# Substitutions in a minibinder against a Pneumocystis protein

The target is a ribosomal protein/NADH dehydrogenase domain-containing protein from Pneumocystis.

Target sequence: MGRYVLPKHIKELRFHLCQISEESKNTRLFIRKAYPILKKNNPYIPVLIREALGVSPMLWVRYEYGKEENLSLEGLSVKECKERVNSLLFGT

Starting binder sequence: MSEEELKEILKKKGYTVEIEKEGNLRYFLVMKNPDPKTGLSFVTFVFDDEKGEFVAESPYGKLSKKEVEEVREIIEEALR

Computed backbone of the complex, before any changes:
């Protein structure tokens, strides 16, 4: 079921977050759990983790033809991150 | 080997480990010295308890292949 095989129109995932803040703690944990599965199932799609002090956690998705969307992960639990990210990536 | 023994062994080598379960999957969330100057360095091993094997492994950050292999061997010994 949730094998994290991305639709073909998705070309890149970029996570932005603070590497140490308590605000990003749940985002970091979500990423640590999802990253191995995303990379295994989508070896040709870049999954980038952009760390910077003081930034709010976000996911950016790049689509075909340069279109992008973003999703704030601020204030979400690990479960909420999973649900919101799945909704964005798979339209559920 | 117990989860506490595993955590102690890895702690002595400079890693923290968190273990989480989701369904039949067990996640070994290993992190190296979280230092703001070095950024995130982690490796996550996903073990399928039903199949008895690792199904995913992905290091991120400043972890050498040697370090990843060392951690995997320790976790494998704990799973025996």
């Amino acid at each position: 079921m949730g094998r994290y095989v991305l639709p073909k129109h998705i070309k890149e995932l970029r996570f932005h977050l603070c590497q140490i803040s308590e605000e990003s703690k749940n985002t970091r944990l979500f990423i640590r759990k999802a990253y191995p599965i995303l990379k295994k199932n989508n070896p040709y799609i870049p999954v980038l983790i952009r760390e910077a002090l003081g930034v709010s956690p976000m996911l950016w998705v790049r689509y075909e033809y340069g279109k992008e969307e973003n999703l704030s992960l601020e204030g979400l639990s690990v479960k909420e991150c999973k649900e919101r990210v799945n909704s964005l990536l798979f339209g559920t | 080997m117990s989860e506490e023994e595993l955590k102690e062994i890895l702690k002595k080598k400079g890693y923290t480990v968190e273990i989480e379960k989701e369904g039949n999957l067990r996640y070994f969330l290993v992190m190296k010295n979280p230092d703001p100057k070095t950024g995130l360095s982690f490796v996550t091993f996903v073990f399928d308890d039903e199949k008895g094997e690792f199904v995913a492994e992905s290091p991120y950050g400043k972890l050498s292949k040697k370090e990843v292999e060392e951690v995997r061997e320790i976790i494998e010994e704990a799973l025996r």

Every structure described here, like every gain or loss in binding, is computed rather than measured.

## Y27S/L29P

What happens to binding in the Y27S/L29P variant?

Prediction: It likely falls far below that of the starting design, which remains the current lead. On binder strand 2, Y27 and L29 rest against target K33, and L29 forms a backbone hydrogen bond with target R32. The variant cannot be placed reliably. Serine offers little packing surface and proline disrupts strands, so either could be responsible.

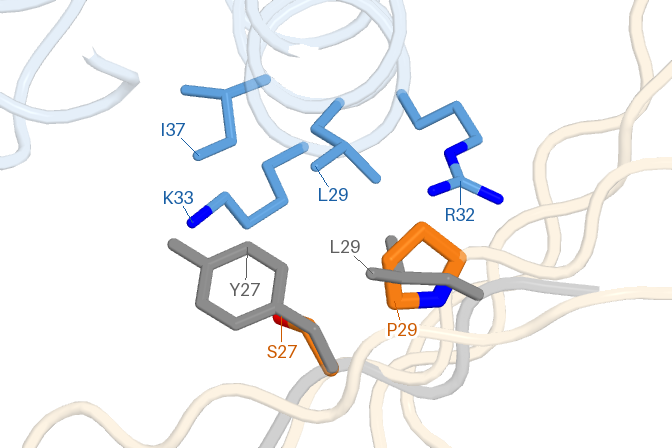
L29P and Y27S, with old side chains gray, new ones orange, and target L29, R32, K33 and I37 blue. Here and below, any dashes link polar atoms that lie close in one sampled model; the text counts only contacts that most of the models share.

## Y27M/F42W

Does the Y27M/F42W variant lose affinity for the target?

Prediction: Yes, a large loss is expected. Binder F42, on strand 3, nestles among target R32, Y35 and I49. Tryptophan may be too bulky there, while methionine removes the ring beside target K33. No dependable complex emerges to test either idea.

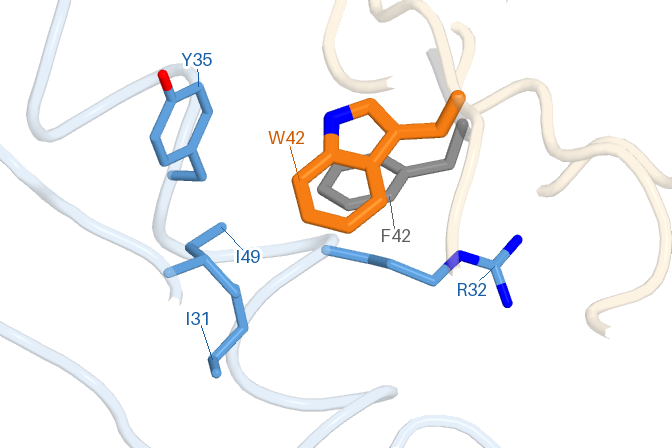
F42W among target I31, R32, Y35 and I49.

## L29W/F42P

What consequence does L29W/F42P have for binding?

Prediction: Binding becomes much weaker. Both original residues lie against target R32, and the variant's position is uncertain. Proline probably distorts strand 3 while removing its aromatic contact, and tryptophan may crowd the target helix.

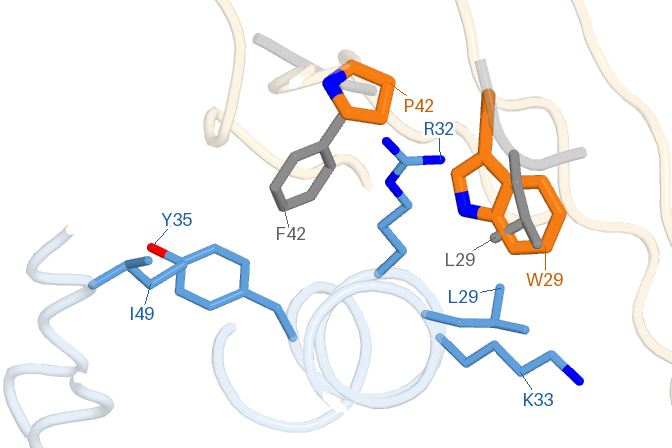
L29W and F42P near target R32, K33, Y35 and I49.

## T44K/Y60D

How should T44K/Y60D rank against the current lead?

Prediction: Far below it. Binder T44, on strand 3, hydrogen-bonds to the backbone of target R32, and loop residue Y60 covers target Y35 and I49. The new contacts are unresolved, but charged side chains plausibly suit neither closely packed site.

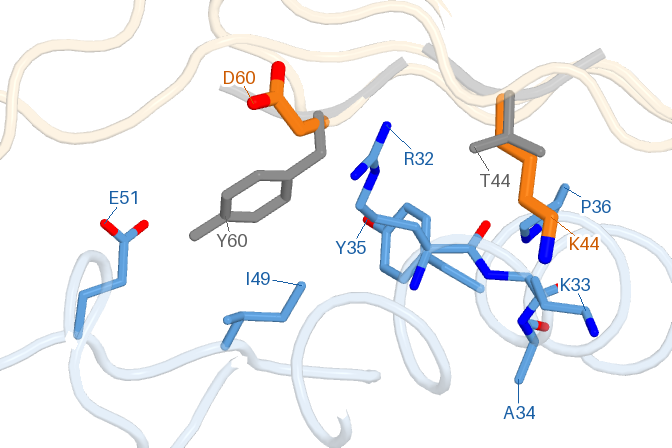
T44K and Y60D, overlaid on the earlier pose, with target R32, Y35, P36, I49 and E51.

## L29W/V55I

What happens to binding with L29W/V55I?

Prediction: It likely drops sharply. The variant has no trustworthy placement. Binder V55, on strand 4, makes a backbone hydrogen bond with target K40, which isoleucine could preserve. Suspicion therefore falls on tryptophan crowding target R32 and K33, although L29W is not tested alone.

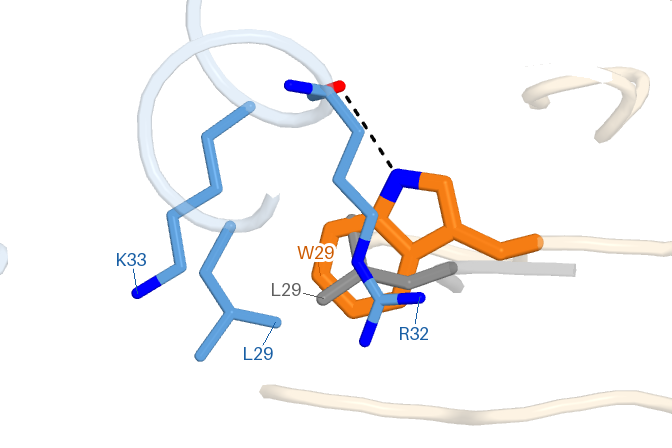
L29W beside the target's own L29, R32 and K33.

## L40Y/T44Y

Does L40Y/T44Y cost the binder affinity?

Prediction: Yes, a great deal. Binder loop residue L40 meets target E51 through packing and a backbone hydrogen bond, while T44 fits against target R32 and P36. Tyrosine may overfill threonine's space, though the modelled complex is too uncertain to tell.

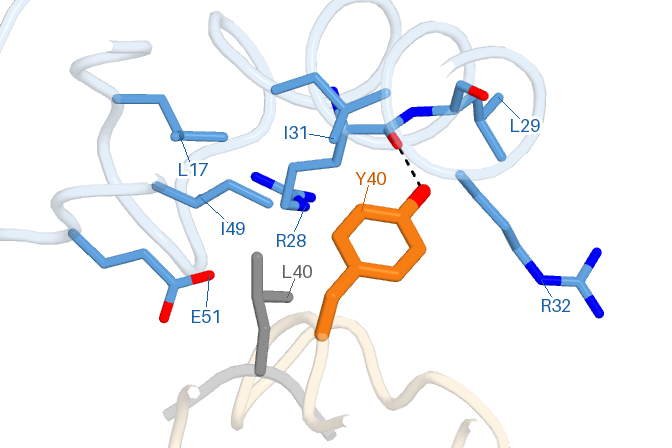
L40Y with target L17, R28, R32, I49 and E51.

## V30I/G39R

What does V30I/G39R do to binding?

Prediction: Binding becomes stronger, and this variant is now the current lead. Binder loop residue G39 only grazes target Q19 and E51, whereas R39 lies against E51, whose negative charge may favor arginine. Position 30, on strand 2, stays marginal to target R32, and binder E18 gains a salt bridge with that arginine. The substitutions' contributions cannot be separated.

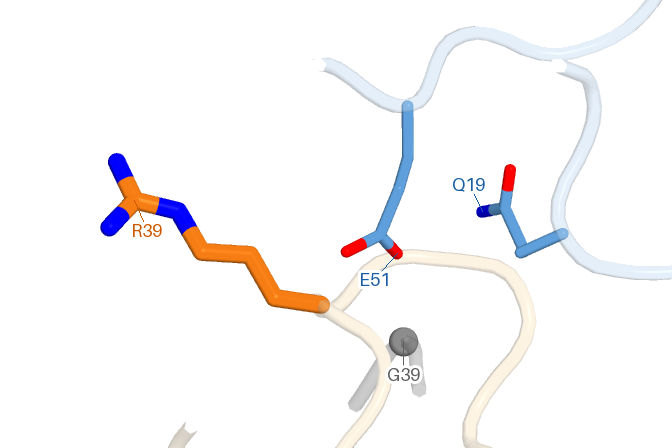
G39R beside target Q19 and E51.

## Y27S/Y60K

Where does Y27S/Y60K rank relative to the current lead?

Prediction: Far below it. This step removes the rings resting on target K33 and on target Y35 and I49, and no convincing bound arrangement remains. Both charges at binder position 60 have now accompanied losses, suggesting that aromatic packing matters, though each came with another substitution.

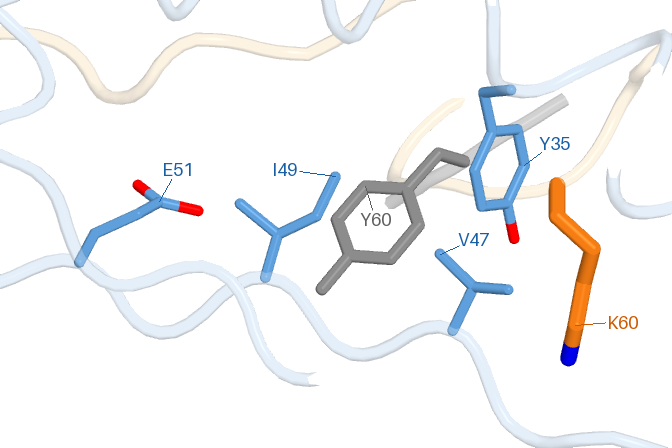
Y60K, overlaid on the earlier pose, with target Y35, V47, I49 and E51.

## D35P/L40F

What happens to binding in the D35P/L40F variant?

Prediction: It likely goes up, and both loop substitutions join the current lead. Binder D35 has no lasting contact, but P35 meets target Q19. F40 keeps leucine's contact with target R28 and backbone bond with E51, while trading packing against Q19 and E51 for R32 and I49. The ring may fill this surface better, and proline may steady the loop.

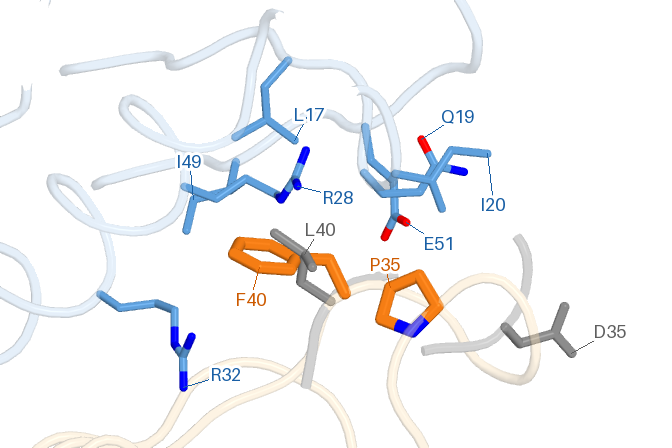
L40F and D35P with target Q19, R28, R32, I49 and E51.

## F40K/Y60D

Does the F40K/Y60D variant lose affinity?

Prediction: Yes, heavily. Both original rings touch target I49, while neither charged replacement holds a stable contact. The binder shifts, and its E18, L29 and M31 lose interactions with target R32. The rings probably help hold the whole sheet in position.

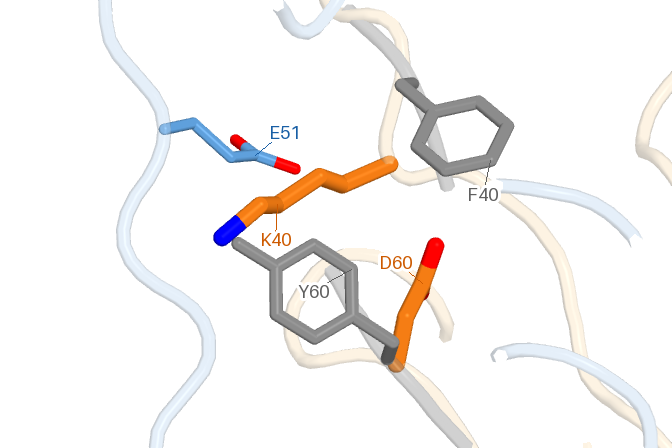
F40K and Y60D with target E51, the old binder overlaid on the new pose.

## F42W/S58W

What consequence does F42W/S58W have for binding?

Prediction: Binding becomes far weaker. Binder W42 retains target R32 but gives up Y35 and I49. In the loop, S58 touches target Y35, P36 and K39; W58 leaves K39 and spreads to I31, R32 and I49. Binder E18 and L29 lose their bonds to R32. Two tryptophans may be competing for one patch.

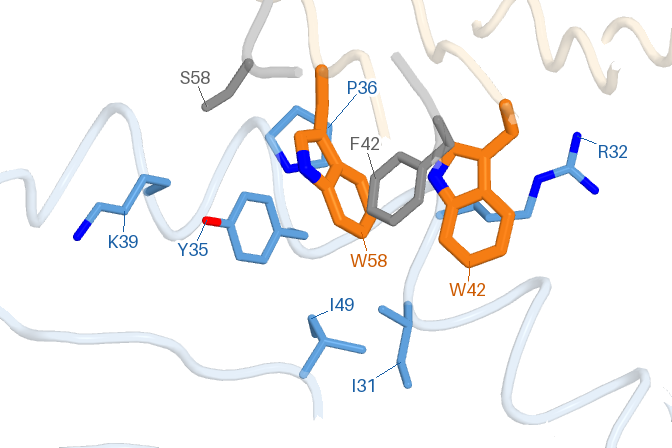
S58W and F42W among target I31, R32, Y35, P36, K39 and I49.

## V55W/E57Y

How should V55W/E57Y rank against the current lead?

Prediction: Far above it, so both substitutions are carried forward. Binder E57 merely brushes target P36, whereas Y57 lies against Y35, K39 and K40. W55 exchanges valine's backbone bond with target K40 for packing there and a hydrogen bond to the backbone of target P36. The rings probably suit the lysines' long hydrocarbon stems, though neither earns sole credit. Elsewhere, binder Y27 reaches target I37, and binder K37 replaces P35 in contacting target Q19.

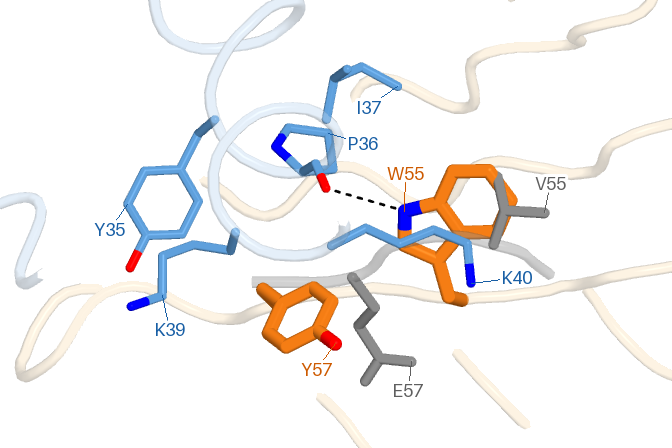
E57Y and V55W with target Y35, P36, K39 and K40, the old binder overlaid on the new pose.

## L25Y/F42Y

What happens to binding with L25Y/F42Y?

Prediction: It likely falls steeply. On binder strand 2, Y25 makes fuller contact with target I37 than leucine does. However, Y42 keeps only R32 from phenylalanine's site among target I31, R32, Y35 and I49. The added hydroxyl may fit poorly in these largely nonpolar surroundings.

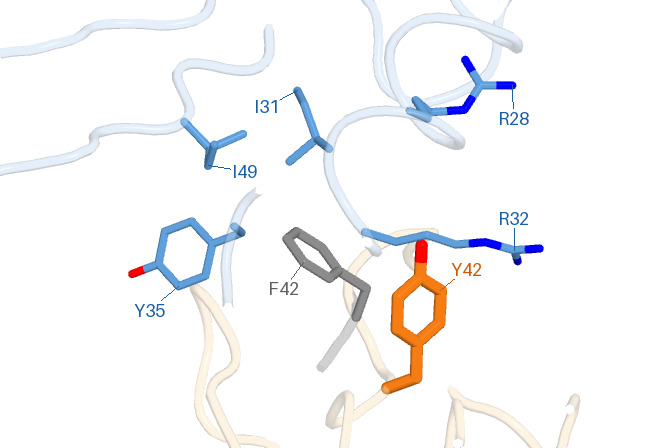
F42Y with target R28, I31, R32, Y35 and I49.

## P59V/K62Y

Does P59V/K62Y reduce affinity for the target?

Prediction: Yes, greatly. In the current lead, loop residue P59 covers target Y35 and I49, while binder K62 bonds to the I49 backbone and forms a salt bridge with target E51. Neither replacement stays in contact. Losing proline's rigidity, lysine's charge or both may release this loop.

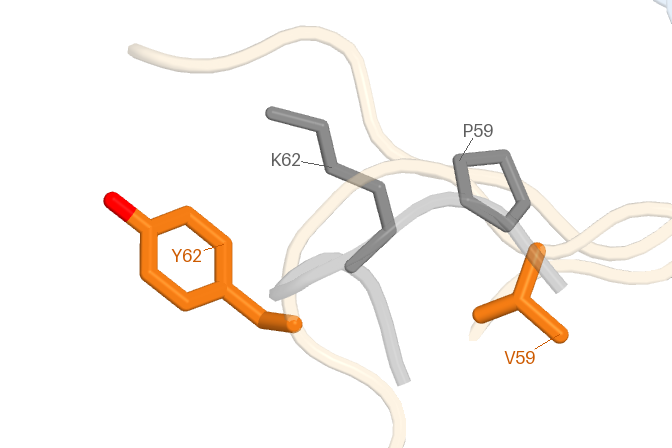
K62Y and P59V, the old binder overlaid on the new pose, with no target residue near enough to draw.

## Y27F/F40I

What effect does Y27F/F40I have on binding?

Prediction: Binding becomes weaker. Binder F27 preserves tyrosine's contacts with target K33 and I37. I40 keeps target R28 and adds Q19, but loses L17, I31, R32 and E51. That makes F40I the likelier cause, perhaps because isoleucine lacks the ring's reach.

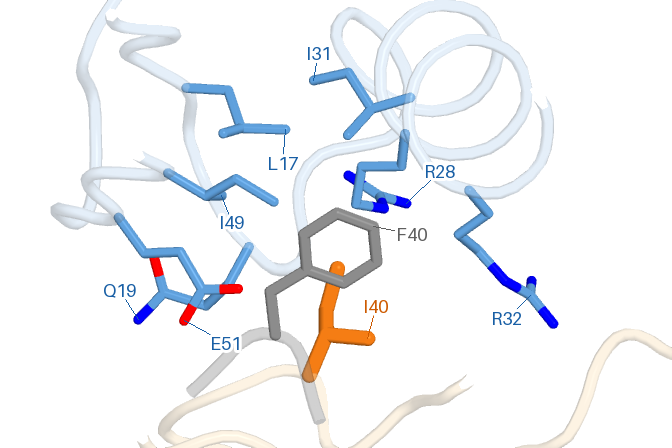
F40I with target L17, Q19, R28, I31, R32 and E51.

## T38N/Y57D

Where does T38N/Y57D stand against the current lead?

Prediction: Below it. Binder position 38, previously peripheral, takes over K37's backbone bond with target Q19. D57 still touches target Y35 and K39 but swaps K40 for P36. Despite the nearby lysines, a negative charge seems a poor exchange for the ring, although T38N may contribute.

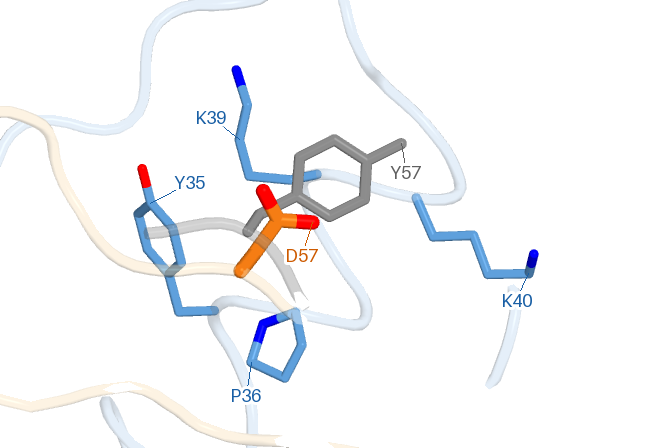
Y57D beside target Y35, P36, K39 and K40.

## E22L/P36Y

What happens to binding in the E22L/P36Y variant?

Prediction: It likely drops a long way. Leucine cannot make the salt bridge between binder E22, on strand 1, and target K82. Binder P36 hardly reaches target I20 but may shape its loop. With no reliable complex, the contacts leave the size of this loss unexplained.

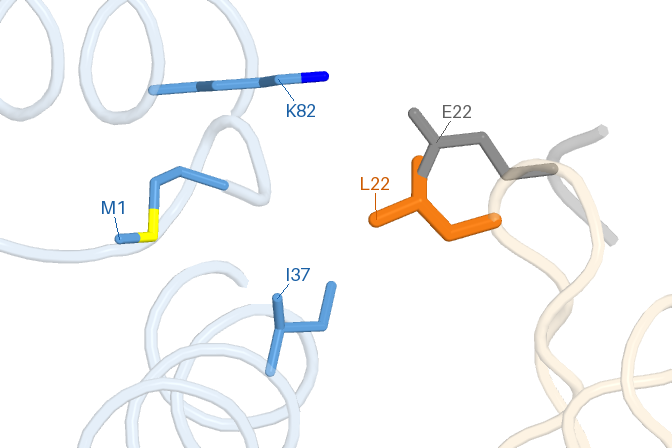
E22L with target M1, I37 and K82.

## V30I/D35P/G39R/L40F/V55W/E57Y

The best design combines these substitutions and is predicted to bind far better than the start.

Final sequence: MSEEELKEILKKKGYTVEIEKEGNLRYFLIMKNPPPKTRFSFVTFVFDDEKGEFWAYSPYGKLSKKEVEEVREIIEEALR

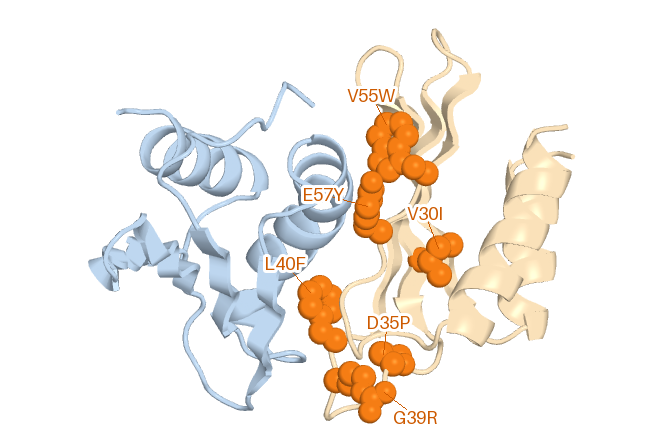
The final complex, with the target pale blue, the binder pale orange and the substituted side chains as orange spheres.

## What does this target want from a binder?

The predictions favor a sheet laid across target R32, K33, Y35 and P36, with loops reaching target I49 and E51. At the center, they favor phenylalanine at binder positions 40 and 42, supported by an aromatic residue at 27 and the smaller L29 and T44. Toward target K39 and K40, they favor the broad rings of W55 and Y57.

Around this core, the favored design keeps P59 against target Y35 and I49 and pairs opposite charges: binder E18, E20, E22 and E53 with target R32, K33, K82 and K40, respectively, and binder K62 with target E51.

The predictions disfavor prolines in the binder's strands, larger rings at 42, bulk at 29 or 44, and charges replacing the rings at 40, 57 or 60. Because every step pairs substitutions, each single-position preference remains an inference.